# Reading a nanobody interface on a YqcC-like protein

The target was a YqcC-like domain-containing protein from Lacimicrobium, possibly a single domain of it: MSAVSSKHKQTLRLLGRLRLSLEQQALWQSVPPSSAELASEQPFCCDTLMFEQWLQFVFIPKMEALCQHQLPLPGHMSLLPMAEQAWPEHVRGSELMQTLHAFDQLYRQEP

The starting binder was a nanobody of 113 residues: QVQLQESGGGLVQAGGSLRLSCAASGNISRFALMGWYRQAPGKEREFVAAIFNNGRTLYADSVKGRFTISRDNAKNTVYLQMNSLKPEDTAVYYCASDVQEYWGQGTQVTVSS

A model of the two together, with the target as the first chain:
Amino acid sequence: MSAVSSKHKQTLRLLGRLRLSLEQQALWQSVPPSSAELASEQPFCCDTLMFEQWLQFVFIPKMEALCQHQLPLPGHMSLLPMAEQAWPEHVRGSELMQTLHAFDQLYRQEP
Amino acid sequence: QVQLQESGGGLVQAGGSLRLSCAASGNISRFALMGWYRQAPGKEREFVAAIFNNGRTLYADSVKGRFTISRDNAKNTVYLQMNSLKPEDTAVYYCASDVQEYWGQGTQVTVSS
């Protein structure tokens, strides 16, 4: 019983760190785009769906919902290698990258 | 609930090619990201490639230029084209959805020297 609560708690702490570190790197959208832009603009405007937009609008909300409802968490996670491919070298060594590494370490176990 | 099933693995000589498929039981267009991962014996599962629903791709450095991920939403299938295979590519390959909440059972790829 407590093991499920512990991993959910650790995940929530890491999600908070992730948000703060995305903000520190100016990768967090503080003013949301319009609903139409959010739904349709990803393939076209200055970009396709960026990895940081996936983190902000898909990953974080889904993981928060799993934690808040005490639902099963993914058995494995691999975020850091994707970030290394998505972001330039000046992001490397940052708190953001350390947070993603911590996520991967928390979720490294097989079923 | 979505079920994922990989296929296309096998034994191949170094320098050869294989194409892996990941068939989904549901509409994969709802997932913003689909990915391929692999696990060699005694090693941690590692990222190989990802494809976003808008077609953008990411690859691990070890496979860049040799592997190509693609998706066909009409067939609910994600592919991994693997060229110039090396013995170090030997692993069980898994596909996974979105926040990696759904995983397939894996398909074995063995590259002989």
């Amino acid at each position: 019983m407590s093991a499920v609560s512990s991993k959910h708690k650790q995940t929530l702490r890491l999600l908070g760190r992730l948000r703060l570190s995305l903000e520190q790197q100016a990768l967090w959208q503080s003013v949301p785009p319009s609903s139409a832009e959010l739904a349709s603009e990803q393939p076209f405007c200055c970009d396709t769906l960026m990895f940081e937009q996936w983190l902000q609008f898909v990953f974080i909300p889904k993981m928060e919902a799993l934690c808040q409802h005490q639902l099963p968490l993914p058995g494995h996670m691999s975020l850091l290698p994707m970030a290394e491919q998505a972001w330039p070298e000046h992001v490397r060594g940052s708190e953001l990258m350390q947070t993603l590494h911590a996520f991967d370490q928390l979720y490294r176990q097989e079923p | 609930q979505v079920q994922l099933q990989e296929s296309g693995g096998g034994l191949v000589q170094a320098g050869g090619s294989l194409r892996l498929s990941c068939a989904a039981s549901g509409n994969i267009s709802r997932f913003a990201l689909m990915g391929w991962y692999r696990q060699a014996p005694g090693k941690e599962r590692e990222f190989v490639a990802a494809i976003f629903n808008n077609g953008r791709t990411l690859y691990a450095d070890s496979v860049k230029g040799r592997f190509t991920i693609s998706r066909d939403n009409a067939k609910n299938t994600v592919y991994l084209q693997m060229n110039s295979l090396k013995p170090e590519d030997t692993a069980v390959y898994y596909c996974a959805s979105d926040v990696q909440e759904y995983w397939g059972q894996g398909t074995q790829v063995t590259v002989s020297s």

The site combined helices and loops. On the target's helices, Phe51, Trp54, Val58, Phe59 and Met82 offered a hydrophobic surface, with polar partners in Lys62 and Gln85, while a loop contributed His76, Met77 and Ser78. The nanobody met this site with all three of its variable loops (CDR1, CDR2 and CDR3) and part of its framework. Residues are numbered sequentially along each chain, not by an antibody scheme.

All structures and outcomes here were computed, and none was measured. Each variant was built on the working design, the leading sequence at that point, and compared with it.

## 1. D98N

The CDR3 replacement D98N scored far below the starting design. The binder's Asp98 had formed a hydrogen bond to the target's Trp54 and a salt bridge with its Lys62. Asparagine is similar in shape but uncharged, and with it no reliable binding arrangement was predicted, suggesting that the charge mattered.

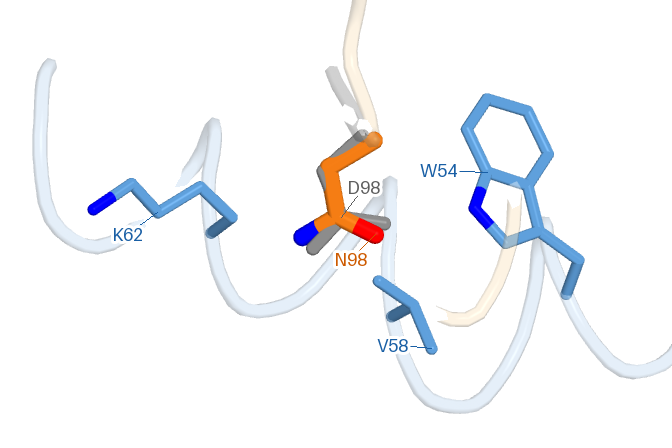
D98N beside target Trp54, Val58 and Lys62, with the old side chain in gray, the new one in orange and target residues in blue. The close-ups each come from a single predicted structure, whose polar contacts are dashed; the text follows the consensus of the predictions, so the two can differ.

## 2. T57A and Y59H

With T57A and Y59H together in CDR2, the modelled interface improved, and both were carried forward. Binder position 57 made no consistent contact before or after, and His59 only grazed the target's Gln85, as Tyr59 had. The contacts did not explain the gain, and neither replacement could be credited alone.

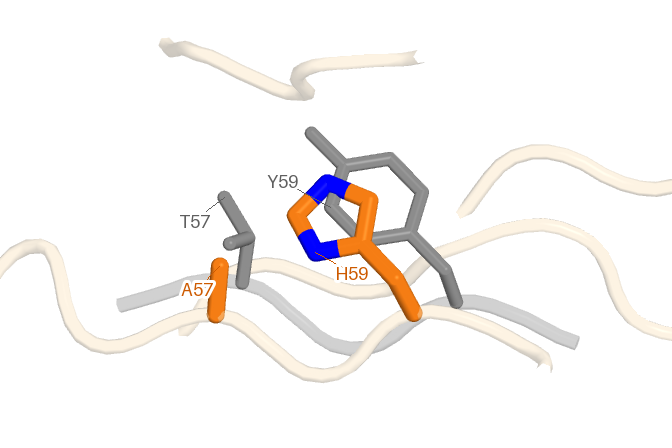
T57A and Y59H, with no target residue near enough to be drawn.

## 3. Q100W

Q100W, in CDR3, was expected to enhance affinity and joined the working design. The binder's Gln100 had rested against the target's Met77 and hydrogen-bonded to the Ser78 backbone. Tryptophan gave up that bond but lay against Phe59, His76, Met77, Ser78, Leu79 and Met82, so its broad ring probably filled a largely hydrophobic space that glutamine had left open.

Nearby, the binder's Asp98 lost its salt bridge with the target's Lys62, while Glu101 added close packing to its own salt bridge with that lysine.

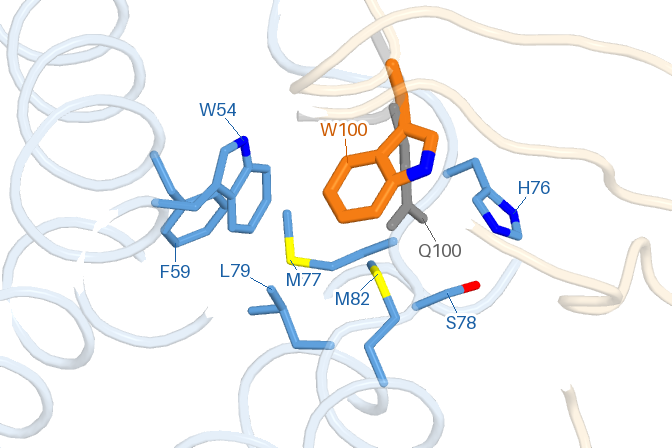
Q100W among target Trp54, Phe59, His76, Met77, Ser78, Leu79 and Met82.

## 4. V99P

The modelled interface deteriorated sharply with V99P in CDR3. Proline kept valine's contacts with the target's Phe59 and Lys62 but lost Met63. The binder's neighboring Trp100 also came away from the target's Phe59, His76 and Ser78. Proline restricts the backbone and may have shifted the loop, a cost that new contacts elsewhere did not offset.

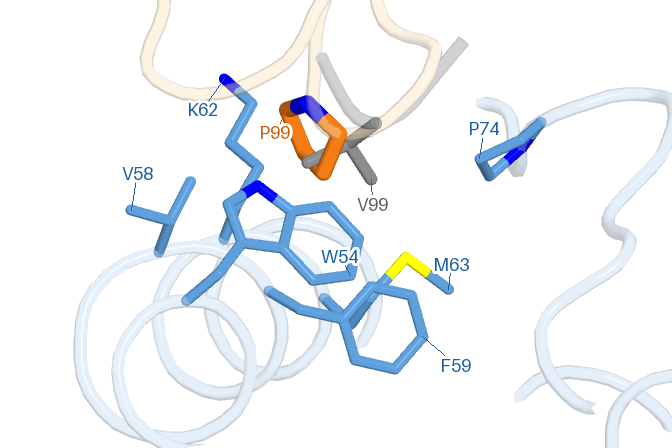
V99P with target Trp54, Val58, Phe59, Lys62, Met63 and Pro74.

## 5. L58F

L58F, in CDR2, scored about level with the working design and was not kept. Phenylalanine covered the same target residues as leucine: Met82, Gln85 and Ala86. The binder's Asp61 and Lys64 lost their hydrogen bonds to Gln85, while its His59 backbone gained one. The larger ring seemed to fit without offering a net advantage.

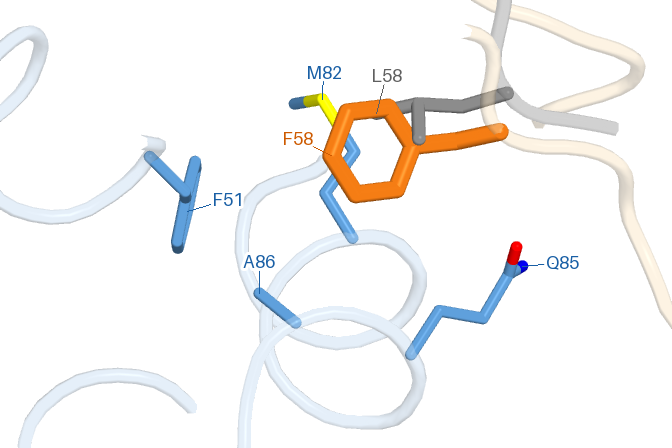
L58F next to target Phe51, Met82, Gln85 and Ala86.

## 6. V99P and W100M

Pairing V99P with W100M scored far below the working design. Proline again missed the target's Met63, and the slender methionine reached only Met77 and Leu79 of the surface tryptophan had covered. Hydrogen bonds from the binder's Asp61 and Lys64 to the target's Gln85 also disappeared. Since proline alone had been very costly, methionine's share was unclear.

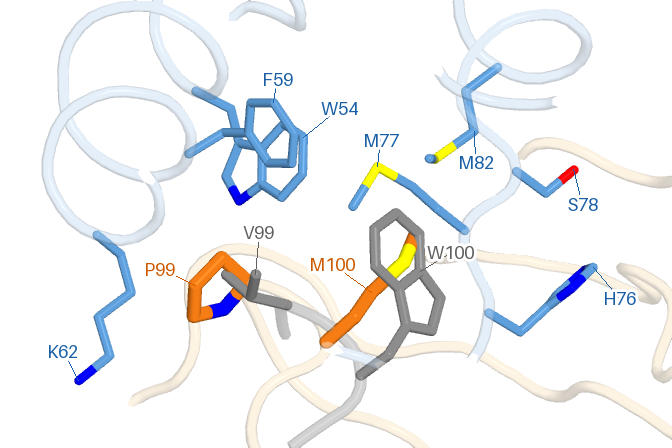
V99P and W100M with target Trp54, Phe59, Lys62, His76, Met77, Ser78 and Met82.

## 7. A32W

A32W, in CDR1, was expected to reduce affinity. Alanine had only brushed the target's Trp54 and Val58, whereas tryptophan pressed against both and reached Met50 and Gln53. Meanwhile, the binder's Val99 and Glu101 lost packing against the target's Met63 and Lys62, respectively. The added bulk may have nudged CDR3 out of position.

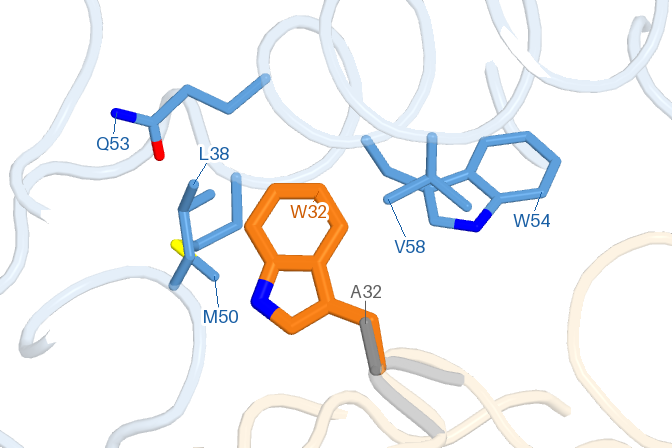
A32W near target Leu38, Met50, Gln53, Trp54 and Val58.

## 8. D98N with Trp100 present

Tried on the updated working design, D98N scored below it. This time the complex held together in the model, and asparagine preserved the hydrogen bond to the target's Trp54, though the same Val99 and Glu101 packing was lost as with A32W. Even without a direct salt bridge, aspartate's charge may have helped near the target's positive Lys62.

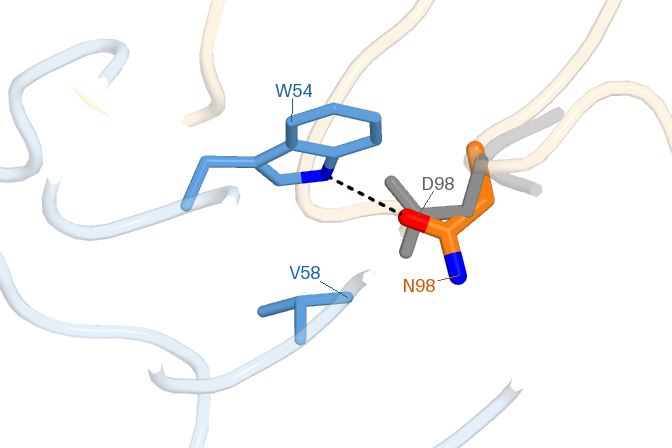
D98N beside target Trp54 and Val58.

## 9. N53W and W100H

Combining N53W in CDR2 with W100H made the modelled interface deteriorate greatly. Trp53 reached the target's Leu38, where asparagine had had no consistent partner. The smaller, more polar His100 merely skimmed Pro74, the His76 to Leu79 stretch and Met82. Lost packing there was a plausible cause, although the replacements were not tested separately.

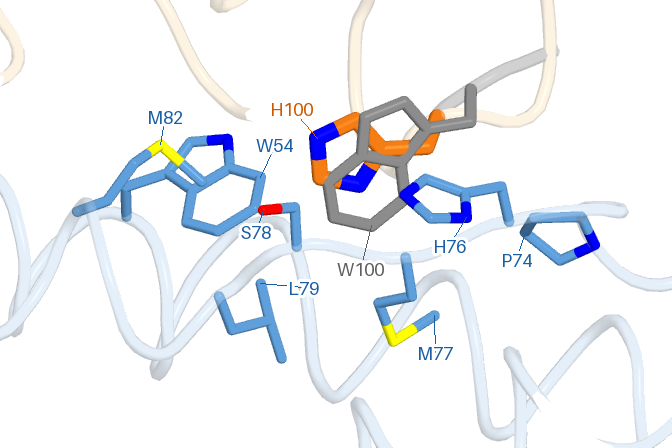
W100H with target Trp54, Pro74, His76, Met77, Ser78, Leu79 and Met82.

## 10. E101D

E101D, in CDR3, was expected to reduce affinity substantially. Aspartate retained the salt bridge with the target's Lys62 but no longer lay snugly against it. It is one methylene shorter than glutamate, which suggested that reach mattered as well as charge.

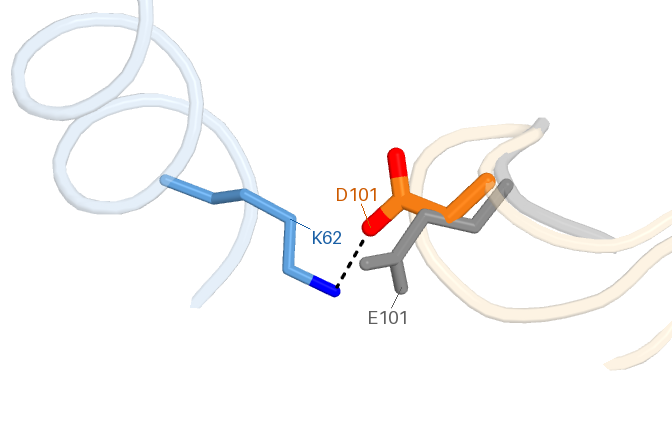
E101D and target Lys62.

## 11. L58M and D98Y

Together, L58M and D98Y scored far below the working design. Methionine held the target's Met82 but let go of Gln85 and Ala86. Tyrosine traded the hydrogen bond to Trp54 for packing against Lys62, and the binder's Trp100 lost the target's Phe59, His76 and Ser78. Either replacement could have contributed.

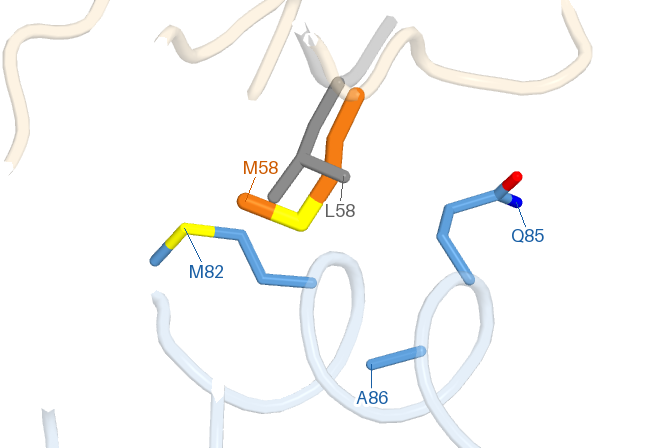
L58M beside target Met82, Gln85 and Ala86.

## 12. L58A

With L58A alone, the modelled interface deteriorated markedly. Alanine still touched the target's Gln85 but fell short of Met82 and Ala86. Given that phenylalanine had been tolerated, this helical patch appeared to need a sizeable hydrophobic partner.

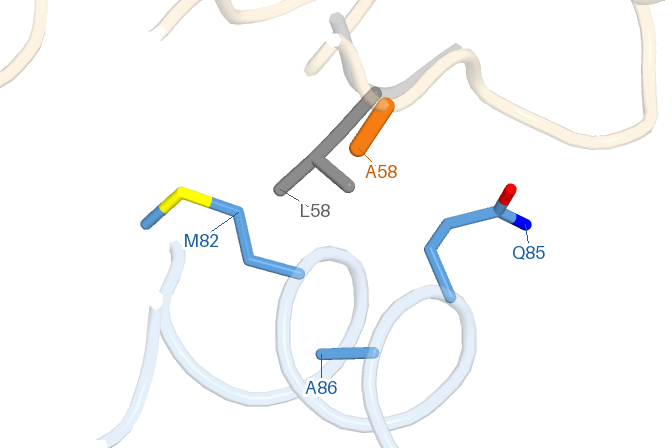
L58A beside target Met82, Gln85 and Ala86.

## 13. W100Y

W100Y scored below the working design. Tyrosine stayed against the target's His76 to Leu79 stretch and restored the hydrogen bond to the Ser78 backbone, but lost Phe59 and Met82. Spanning the hydrophobic surface seemed to be worth more than that bond.

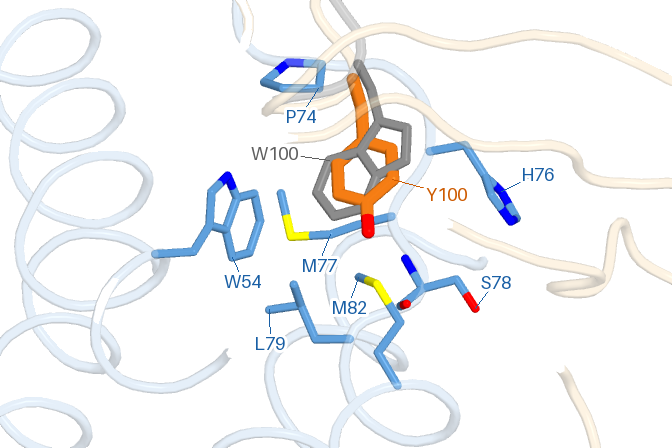
W100Y with target Trp54, Pro74, His76, Met77, Ser78, Leu79 and Met82.

## 14. D98L

A large drop in predicted affinity followed D98L. Leucine could not hydrogen-bond to the target's Trp54 and settled against Met82, while the binder's Leu58 lost its own contact with that methionine. Hydrophobic packing was apparently a poor substitute for aspartate's charge and polarity.

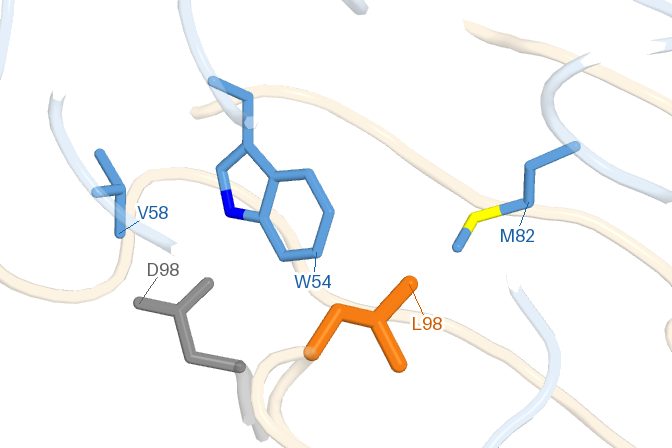
D98L near target Trp54, Val58 and Met82.

## 15. E101P

E101P scored far below the working design. Proline removed the side chain that had paired with the target's Lys62, and the prediction no longer placed the binder with confidence. The missing charge, a constrained CDR3 backbone or both may have been responsible.

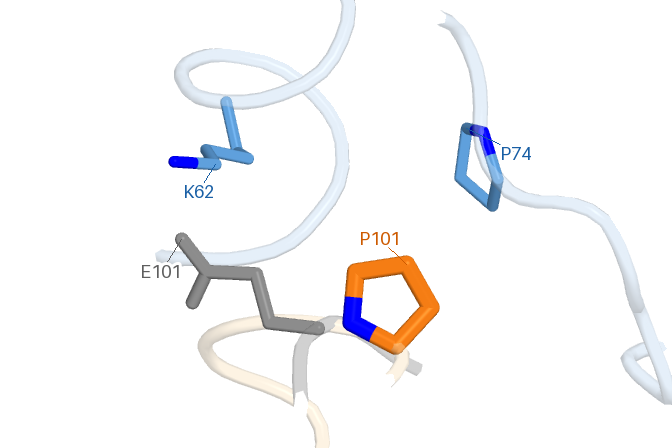
E101P, overlaid on the earlier design's pose, with target Lys62 and Pro74.

## 16. D98S

The modelled interface deteriorated steeply with D98S. Serine kept the hydrogen bond to the target's Trp54, but the binder's Val99 and Glu101 lost packing against the target's Met63 and Lys62. As with asparagine, the bond alone was insufficient. Every substitute tried here had lacked aspartate's negative charge.

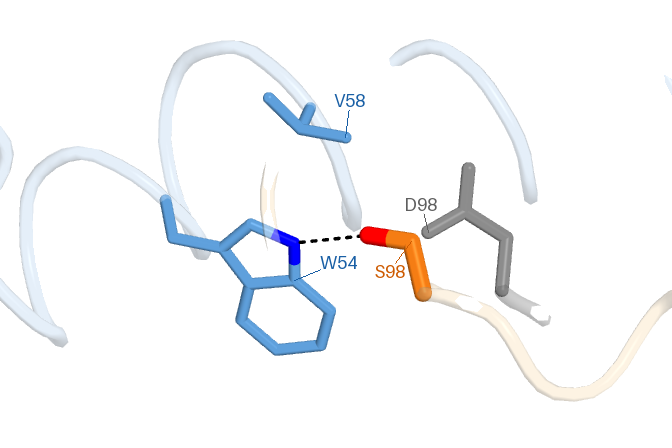
D98S beside target Trp54 and Val58.

## 17. F52A and V99F

F52A in CDR2, combined with V99F, was expected to reduce affinity greatly, and no dependable model of the complex emerged. The binder's Phe52 had nestled against the target's Phe51 and Trp54, and Val99 against Phe59, Lys62 and Met63. Removing one ring may have left a gap, and adding the other may have caused crowding, but their effects could not be separated.

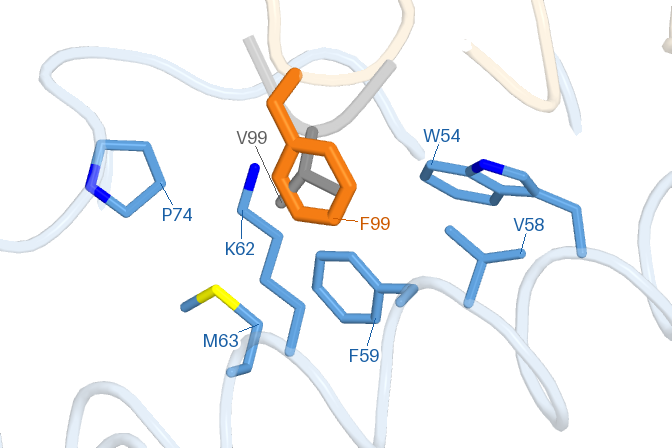
V99F with target Trp54, Val58, Phe59, Lys62, Met63 and Pro74.

## 18. W100F and E101Q

The pair W100F and E101Q scored below the working design. Phenylalanine retained the target's Met77, Ser78, Leu79 and Met82 but missed Phe59 and His76. Neutral glutamine lost the salt bridge and only brushed Lys62, Leu66, Pro72 and Pro74. Both losses were plausible contributors.

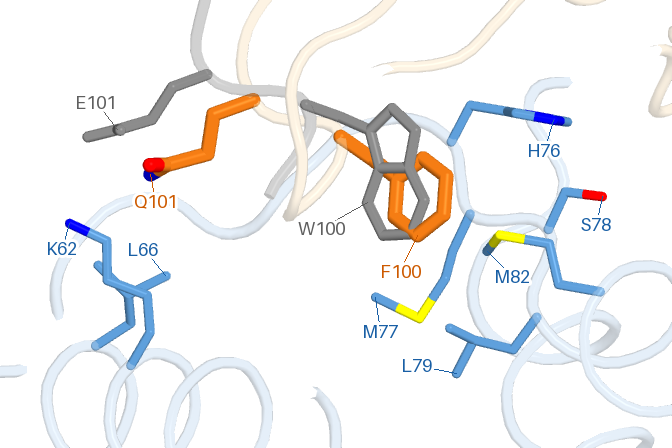
W100F and E101Q with target Lys62, Leu66, His76, Met77, Ser78, Leu79 and Met82.

## 19. N53R

With N53R in CDR2, the modelled interface improved, and the replacement was kept. Asparagine had made no consistent contact, and the longer arginine just reached the target's Ser40. So light a touch did not readily explain the gain.

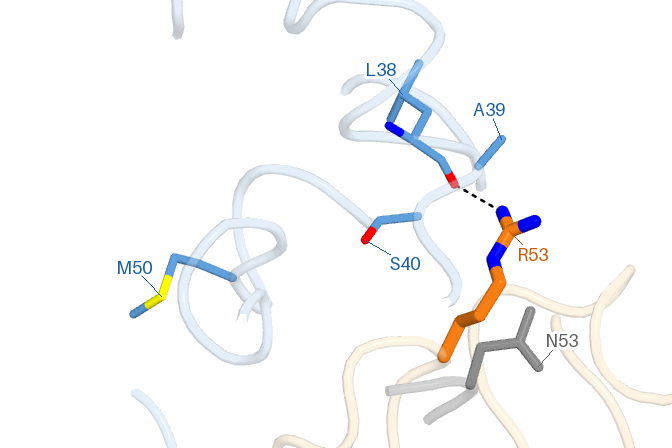
N53R near target Leu38, Ala39, Ser40 and Met50.

## What this target wants from a binder

The best design overall carried N53R, T57A, Y59H and Q100W. It scored far above the start, and its interface was predicted with confidence.

Its sequence was: QVQLQESGGGLVQAGGSLRLSCAASGNISRFALMGWYRQAPGKEREFVAAIFRNGRALHADSVKGRFTISRDNAKNTVYLQMNSLKPEDTAVYYCASDVWEYWGQGTQVTVSS

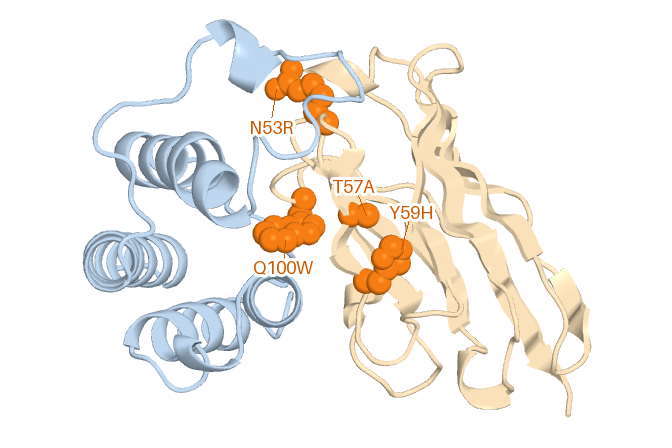
The final complex, with the target in pale blue, the binder in pale orange and side chains that differ from the start as orange spheres.

The predictions favored a precisely fitted CDR3. At binder position 100, tryptophan was preferred, spanning the target's Phe59, Met82 and the His76 to Leu79 stretch. Around it, they favored aspartate at 98 toward the target's Trp54, valine at 99 against Phe59 and Lys62, and glutamate at 101, with the length and charge to engage Lys62.

In CDR2, they favored a substantial hydrophobic side chain at 58, leucine or phenylalanine, over the target's Met82, Gln85 and Ala86. Arginine at 53 and the Ala57 and His59 pair also helped, for unclear reasons. The binder's Phe52 remained against the target's Phe51 and Trp54. Leu33, Phe47 and the framework's polar links to the target's Gln85 and Arg108 also persisted, though those binder positions were never varied.

The predictions argued against proline at 99 or 101, removing the charge at 98, shortening the side chain at 101, trimming 58 to alanine, using a smaller ring at 100 and placing a bulky tryptophan at 32.